Design review of an antibody Fv against a colicin E3-like ribonuclease domain

The binder covered a patch of loops on a colicin E3-like ribonuclease domain-containing protein from Pseudomonadota. This surface comprised a glycine-rich loop, nearby lysines, the N-terminal stretch and a short loop bearing tyrosine, alanine and histidine. All structures and outcomes here were computed rather than measured, and real binding may differ.

Target sequence: MRMAYCPAPRTLRGFPKATKVVPKTPIQGGGLRKRWKDVDGTIYEWDYAHGRVEKYDSQGHHQGEFDP

Starting design: VH: EVQLVQSGAEVKKPGASVKVSCKASGYTFTDYWMHWVRQAPGQGLEWIGGIDPDDGATIYRRKFQGRVTMTADTSTSTVYMELSSLRSEDTAVYYCARKDIGFYGYWGQGTLVTVSS VL: DVQVTQSPSSLSASVGDRVTITCRSSQSLLDNKGINWLSWYLHKPGKAPQLLIYEASNRASGVPDRFSGSGSGTDFTLTISSLQPEDFATYYCMQSNNTPITFGQGTKVEIK

Modelled complex:
Amino acid sequence: MRMAYCPAPRTLRGFPKATKVVPKTPIQGGGLRKRWKDVDGTIYEWDYAHGRVEKYDSQGHHQGEFDP
Amino acid sequence: EVQLVQSGAEVKKPGASVKVSCKASGYTFTDYWMHWVRQAPGQGLEWIGGIDPDDGATIYRRKFQGRVTMTADTSTSTVYMELSSLRSEDTAVYYCARKDIGFYGYWGQGTLVTVSS
Amino acid sequence: DVQVTQSPSSLSASVGDRVTITCRSSQSLLDNKGINWLSWYLHKPGKAPQLLIYEASNRASGVPDRFSGSGSGTDFTLTISSLQPEDFATYYCMQSNNTPITFGQGTKVEIK
Repeated sequence: MRMAYCPAPRTLRGFPKATKVVPKTPIQGGGLRKRWKDVDGTIYEWDYAHGRVEKYDSQGHHQGEFDP
Repeated sequence: EVQLVQSGAEVKKPGASVKVSCKASGYTFTDYWMHWVRQAPGQGLEWIGGIDPDDGATIYRRKFQGRVTMTADTSTSTVYMELSSLRSEDTAVYYCARKDIGFYGYWGQGTLVTVSS
Repeated sequence: DVQVTQSPSSLSASVGDRVTITCRSSQSLLDNKGINWLSWYLHKPGKAPQLLIYEASNRASGVPDRFSGSGSGTDFTLTISSLQPEDFATYYCMQSNNTPITFGQGTKVEIK
């Protein structure tokens, strides 16, 4: 089954105080993941294959995948 | 109906710069990265880099870092690739390609850049 | 950098022949979610490359059934089950698991 391409949203509705920051993480497939930073230092990065965000705490620890 | 239309052929001297355009239509321009790939005569395909038109983020293959600049103009749905300090080995056909997850489903028609003394 | 190497570099074949082209990667292209980041392209002089196969085995829209892709990890194969006149071209594999994105050196398929 082919995974559908999920374009990144303009904003994260589930995390309304998060703002876009300079992307750093390479995507498998080429490019950089869209990246937002919340007021507490939490990082969200877009998953183009699944249409969700990967959440990382301020120290870079992966916290899971969440709906935007 | 996705189309990528590139600017015409260029002839340049060593040391000059060239700027190739790629105009996109038939899809939401800011949703997809645009990548650039070239093919020198008698050679295979070589990835140069890419740009995200949504925020202007770029990635460049290391050998081109410092010589290549990619920009996007959302008002015209056009991506540009500028290559400076041209050498004869930069003679190639340059393609833009729209990146899906990990492959290029749509390509521009190619732009021949010839660098000769 | 991840190198991908094609074999053969060229071949001669007749219409109707079965053609097999291999692509070997210096590192596994299989990710932790089971996706192989390998695609195949057809390229004719004066034309843009054309996507044939993505994610190792998925045929792109509009690509005839005679084209199939197989393999996983480091070893991949493009098969043309019955070569047609329009299939004489150069074929490229491409890995997109790691930046920089890299192509095989190409396999030129010529009419015998």

HC and LC denote the binder's heavy and light chains, each numbered sequentially. In the starting model, HC Trp33, His35 and Lys99 and LC Trp37 and Ser96 gathered around the glycine-rich loop, from target Gln28 to Leu32. HC Asp31, Tyr32, Asp100 and Ile101 met target Tyr5, while HC Asp52 and Asp54 paired with target Lys34. Each trial was compared with the baseline, meaning the best design up to that point.

The first trial was HC I59T, which tended to leave predicted binding alone. The isoleucine, in CDR-H2, had rested against target Gly31 and Leu32, whereas threonine only grazed Gly31. A hydrogen bond from LC Tyr54 to target Arg2 also disappeared. These contacts apparently contributed little, and the starting design remained the baseline.

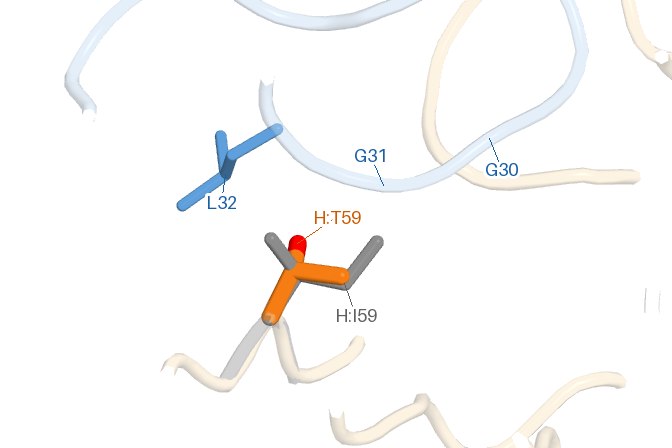
HC I59T beside target Gly30, Gly31 and Leu32, with the old side chain in gray, the new one in orange and target residues in blue. Each close-up shows one of several predicted models, with close polar atoms joined by dashes; the text follows the consensus of the predictions, so the two can differ.

The LC I101A variant was set against the baseline, and its predicted binding was far superior. Isoleucine at this CDR-L3 position had only skimmed target Gly29 and Gly30, but alanine packed against Gly29. New hydrogen bonds ran from HC Lys99 and LC Thr99 to the backbone of target Gln28 and Gly30, respectively, and HC Ile101 reached target Tyr48, although LC Lys33 lost target Asp47 and His50. Glycines expose their backbone, and removing bulk probably let the binder settle closer to it. The mutation was carried forward.

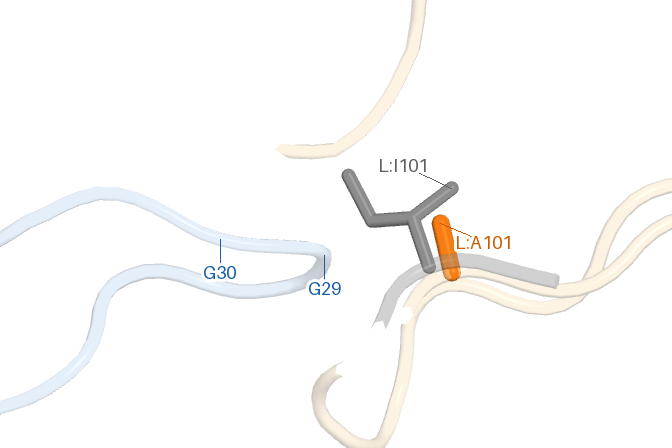
LC I101A beside target Gly29 and Gly30.

The next variant combined HC Y32D, LC K33Y and LC S96Y, and it was predicted to bind worse. Aspartate in CDR-H1 gave up the tyrosine's packing against target Tyr5. LC Tyr33 traded a salt bridge to target Glu54 for contact with Met3, Ala49 and His50, while LC Tyr96 kept the backbone bond to target Gly29 and leaned on Gly29 and Gly30. The binder shifted, and HC Asp31 lost target Tyr5 and Pro7. A weakened hold on the N-terminal stretch may have outweighed the new packing, but no single mutation could be blamed.

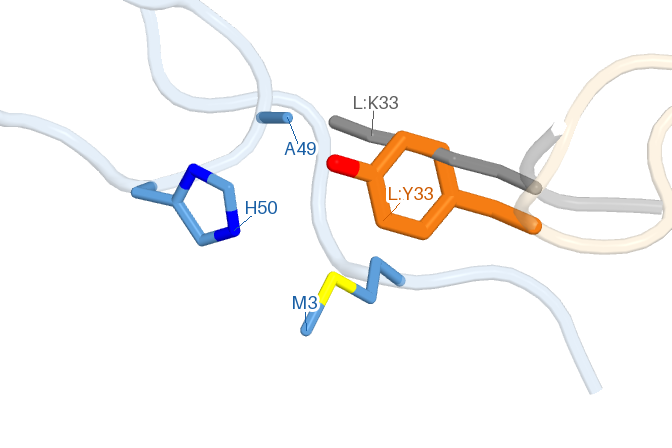
LC K33Y near target Met3, Ala49 and His50, with the old binder laid onto the new pose.

The bottom line on LC Y54F was that predicted binding was essentially unaffected. This framework tyrosine had no consistent target contact in the baseline, and phenylalanine lay against target Arg2. The hydroxyl seemed dispensable and the new contact of little value, so the mutation was not kept.

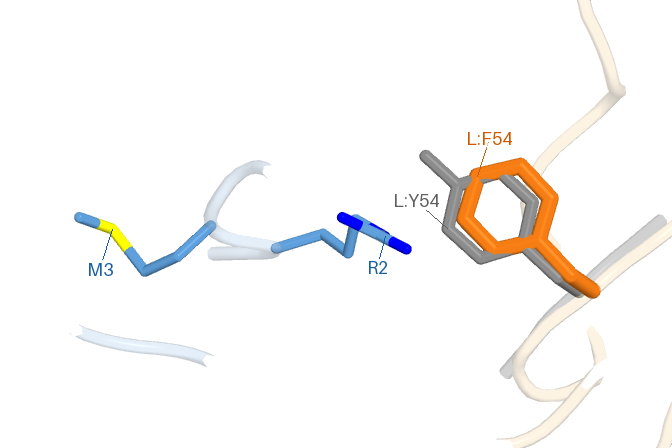
LC Y54F beside target Arg2 and Met3.

Under HC H35N, HC D55E and LC A101H, computed affinity went down sharply. HC Asn35 lost the histidine's packing against target Gly30, and LC His101 only brushed the loop where alanine had fitted against Gly29. The bond from LC Thr99 to target Gly30 also went. The longer HC Glu55 reached target Lys20 for a salt bridge and lay along Lys34, without rescuing the set. Disturbance around the glycines was a plausible cause, though the mutations were not tested separately.

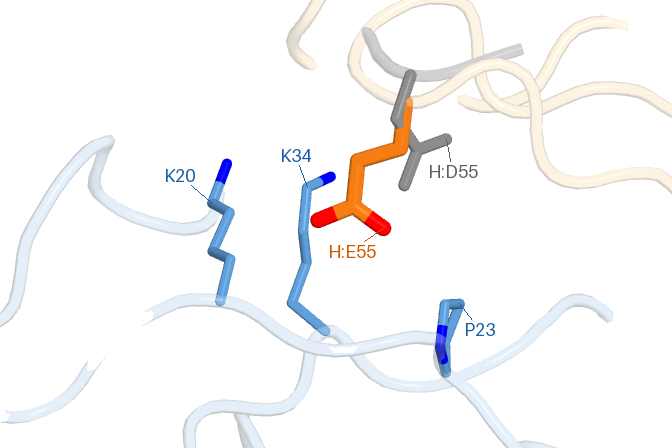
HC D55E beside target Lys20, Pro23 and Lys34.

LC S96R, applied to the baseline, yielded a far looser predicted binder. The CDR-L3 serine had formed a backbone-to-backbone hydrogen bond with target Gly29. With arginine, the binder could not be placed reliably, so no new contacts could be read. A long, charged side chain may be hard to accommodate so near the loop.

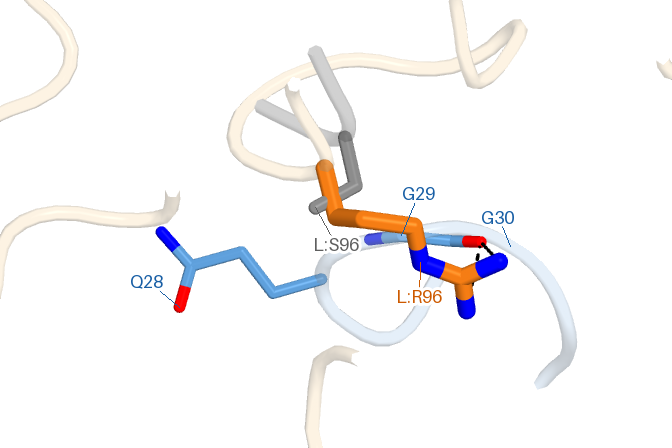
LC S96R with target Gln28, Gly29 and Gly30.

Next came HC D31L, which tended to worsen predicted binding. Like aspartate, leucine at this CDR-H1 position made a backbone hydrogen bond to target Tyr5 and sat against Pro7, so the contacts did not explain the decline. An acidic residue may suit the neighbourhood of target Arg10, with which HC Asp31 had paired in the starting model. Aspartate stayed.

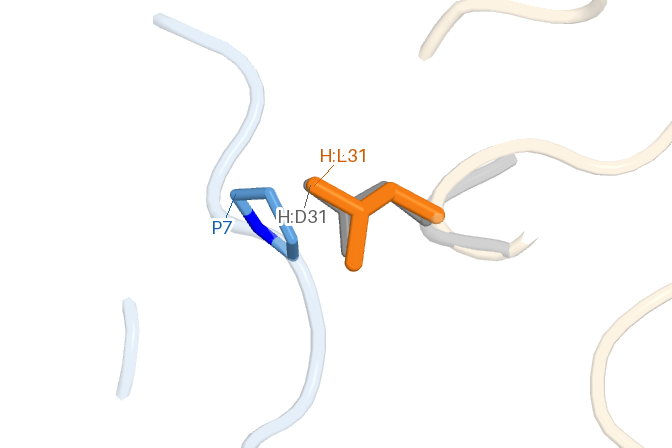
HC D31L beside target Pro7.

When HC I59S was set against the baseline, its modelled binding was superior. Isoleucine by then made only glancing contact with target Gly31, whereas serine fitted against Gly31 and Leu32. HC Trp47 gained target Gly30, HC Ala57 gained Pro23 and HC Asp54 paired with Arg10, while some other contacts lapsed. A small, unbranched residue may have let CDR-H2 approach more closely. That would fit the neutral result for branched threonine, although it was tried on an earlier baseline. Serine was carried forward.

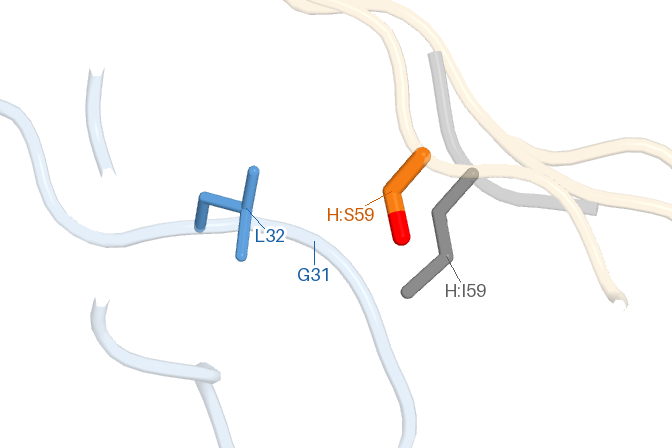
HC I59S beside target Gly31 and Leu32.

As for the LC W37F variant, it was predicted to bind the target worse. Both rings at this CDR-L1 position lay against target Gln28, and HC Lys99 gained contact with target Gly29, so the contacts offered no clear explanation. The smaller ring perhaps covered the glutamine less well in this setting. The baseline was unchanged.

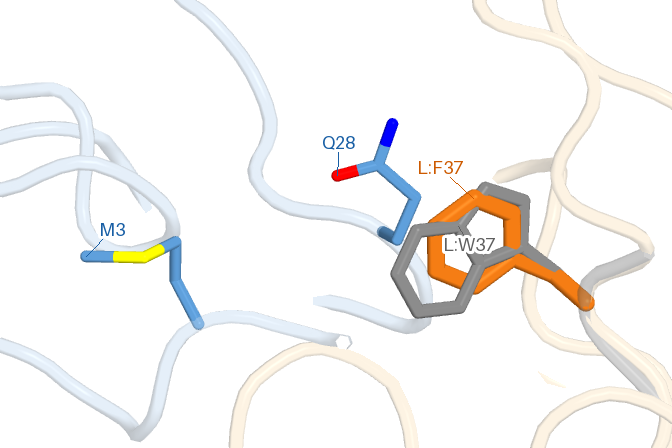
LC W37F beside target Met3 and Gln28.

The verdict on LC T99Y was much poorer predicted binding. Threonine in CDR-L3 had packed against target Gly30 and hydrogen-bonded to its backbone, but tyrosine found no lasting contact. HC Trp33, Trp47 and Ser59 also lost target Ile27, Gly30 and Gly31, respectively. Tyrosine holds its hydroxyl much farther out, so it probably could not reproduce the bond, and its ring may have unsettled the neighbouring packing.

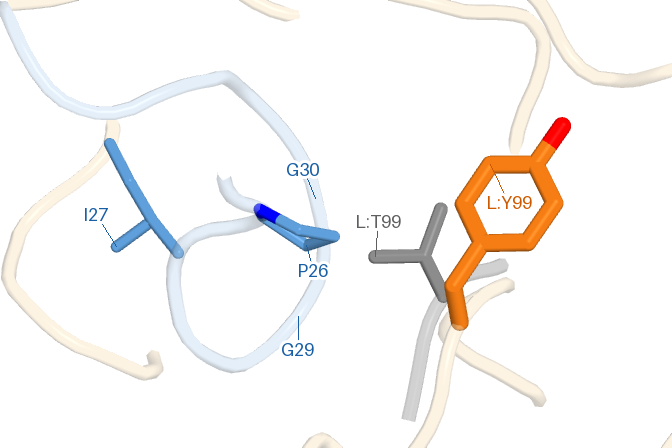
LC T99Y near target Pro26, Ile27, Gly29 and Gly30.

Under HC I101V, expected affinity held steady. Valine in CDR-H3 kept the isoleucine's contacts with target Tyr48 and Ala49 but no longer reached Tyr5. LC Lys33 gained salt bridges to target Asp47, Glu54 and Glu65, and HC Ala57 lost target Pro23. These changes were either minor or offset one another, and isoleucine was retained.

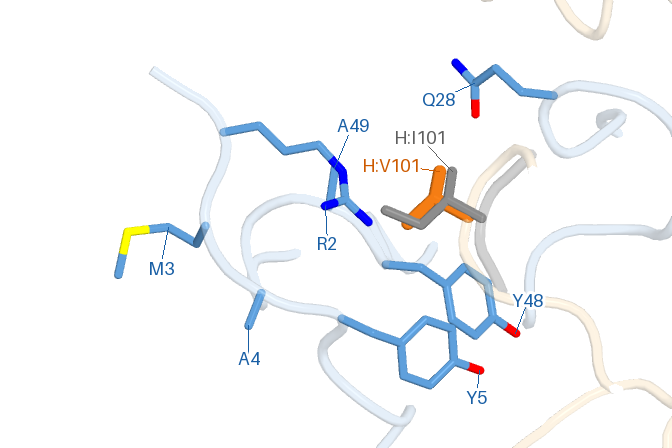
HC I101V among target residues including Tyr5, Tyr48 and Ala49.

HC I101Y, LC W37G and LC S96F, applied together, yielded a much looser binder in the prediction. HC Tyr101 exchanged target Tyr5 for Gln28, while LC Gly37 lacked the ring that had covered that glutamine. LC Phe96 kept the backbone bond to target Gly29. Elsewhere, HC Lys99 lost its bond to target Gly30 and HC Asp100 its salt bridge to Arg2. Redistributing so much bulk around the loop likely spoiled the fit, though each mutation's share was unknown.

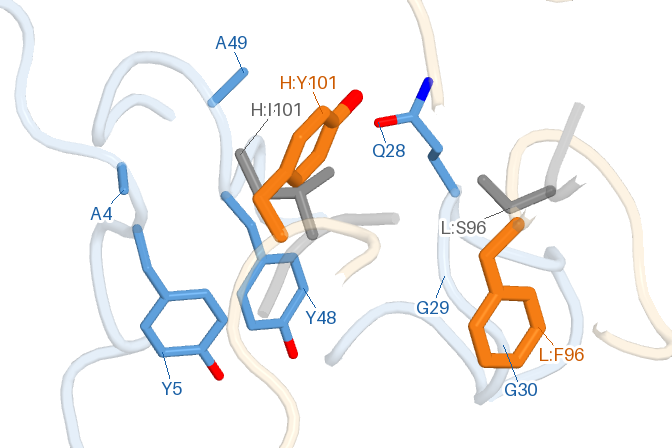
HC I101Y and LC S96F near target Tyr5, Gln28, Gly29, Tyr48 and Ala49.

The following trial joined HC K99S, HC D100T and LC W37F, which tended to improve predicted binding. In CDR-H3, Ser99 gave up the lysine's hydrogen bonds to the backbone of target Gln28 and Gly30, and Thr100 stayed against target Tyr5 without the salt bridge to Arg2. LC Phe37 still covered target Gln28. LC Thr99 lost its bond to target Gly30, but HC Gly102, Tyr104 and Ser59 now bonded to the backbone of target Gln28, Gly29 and Gly30, respectively. Removing the long lysine may have made room for these new partners. Since LC W37F alone had been unfavorable, the gain presumably required one or both HC mutations. All three were carried forward.

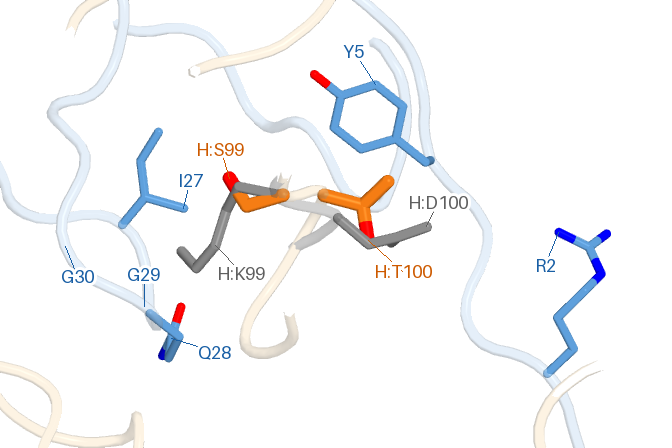
HC D100T and HC K99S near target Arg2, Tyr5 and Ile27 through Gly30.

Set against this new baseline, the HC Y104W variant showed inferior computed binding. Tryptophan preserved the hydrogen bond from this CDR-H3 position to the backbone of target Gly29, but HC Trp47 lost its packing against target Gly30 and HC Ser59 its bond there. The larger ring may have nudged the loop away from them, and tyrosine stayed.

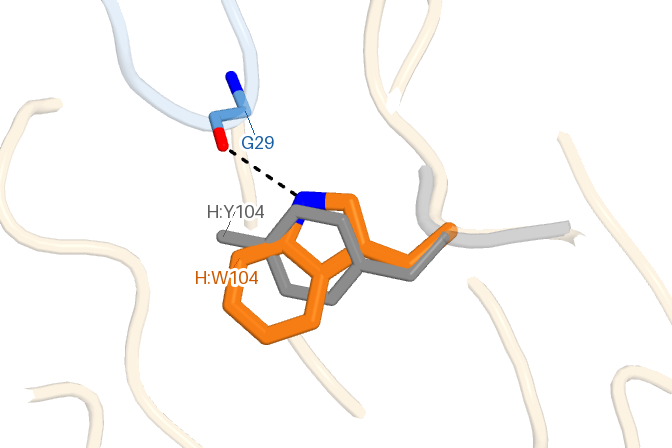
HC Y104W beside target Gly29.

The variant carrying HC S59G, LC F37Q and LC N97V was expected to bind worse. Glycine lost the serine's bond to target Gly30 and its packing against Leu32. LC Gln37 still lay against target Gln28, and LC Val97, like the asparagine before it, hardly reached that residue. LC Asp31 gained a bond to target Gln28, while LC Ile35 lost Met3. The missing serine hydroxyl was a reasonable suspect, but the trial did not isolate it.

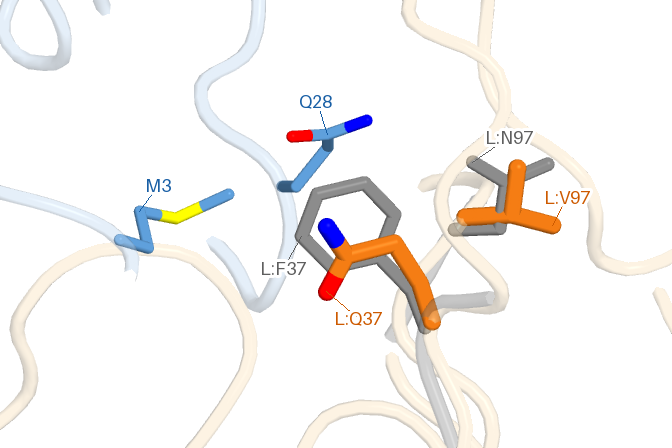
LC F37Q and LC N97V near target Met3 and Gln28.

The bottom line on HC D31M, HC W33S and HC I101L was far poorer predicted binding. HC Asp31 had held target Tyr5 and Pro7, HC Trp33 had covered Gly31 and Leu32 and bonded to the latter's backbone, and HC Ile101 had touched Met3, Tyr5, Tyr48 and Ala49. The variant gave no trustworthy arrangement on the target. Losing the broad tryptophan ring could have been costly, but that remained conjecture.

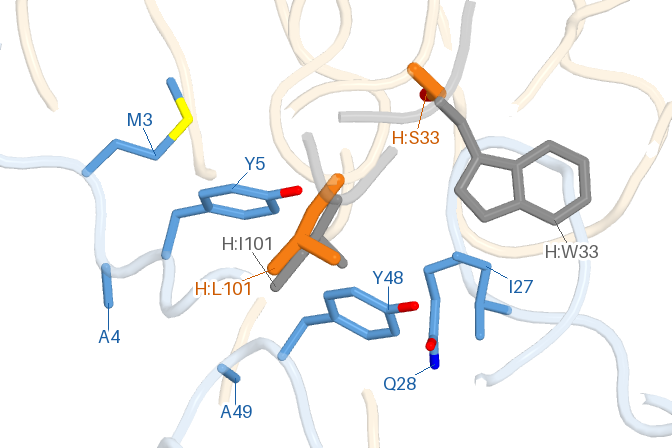
HC I101L and HC W33S with target residues including Met3, Tyr5, Ile27 and Tyr48.

The best design overall carried HC I59S, K99S and D100T with LC W37F and I101A. It was predicted to bind far better than the start, and its interface was modelled with confidence.

Final design: VH: EVQLVQSGAEVKKPGASVKVSCKASGYTFTDYWMHWVRQAPGQGLEWIGGIDPDDGATSYRRKFQGRVTMTADTSTSTVYMELSSLRSEDTAVYYCARSTIGFYGYWGQGTLVTVSS VL: DVQVTQSPSSLSASVGDRVTITCRSSQSLLDNKGINFLSWYLHKPGKAPQLLIYEASNRASGVPDRFSGSGSGTDFTLTISSLQPEDFATYYCMQSNNTPATFGQGTKVEIK

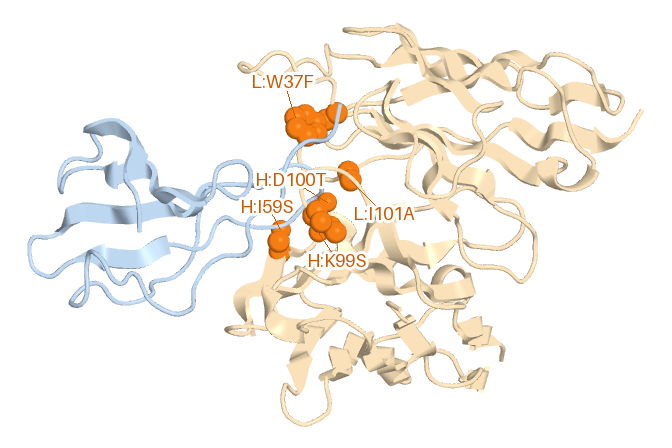
The whole final complex, with the target in pale blue, the binder in pale orange and side chains that differ from the start as orange spheres.

Overall, the predictions favored a close fit to the exposed backbone of target Gln28 through Leu32. That meant small residues at LC 101 and HC 59, alanine and serine respectively, with LC Ser96 and Thr99 retained and HC Ser99, HC Thr100 and LC Phe37 adopted as a set. HC Trp33, Ser59, Gly102 and Tyr104 and LC Ser96 supplied hydrogen bonds to the loop, and the rings of HC Trp33, His35 and Trp47 and LC Phe37 lined it. Beyond it, the favored design kept a branched aliphatic residue at HC 101 against target Tyr48 and Ala49, HC Asp31 and Tyr32 at target Tyr5, and the acidic HC Asp52 and Asp54, which were never varied, facing the target's lysines.

The predictions argued against bulk beside the glycines, particularly arginine at LC 96, tyrosine at LC 99, isoleucine at LC 101 and tryptophan at HC 104. They also disfavored leucine at HC 31 and combinations that stripped rings from the interface. Extra salt bridges were no dependable sign of stronger predicted binding, whereas every accepted step involved smaller side chains next to the glycine-rich loop.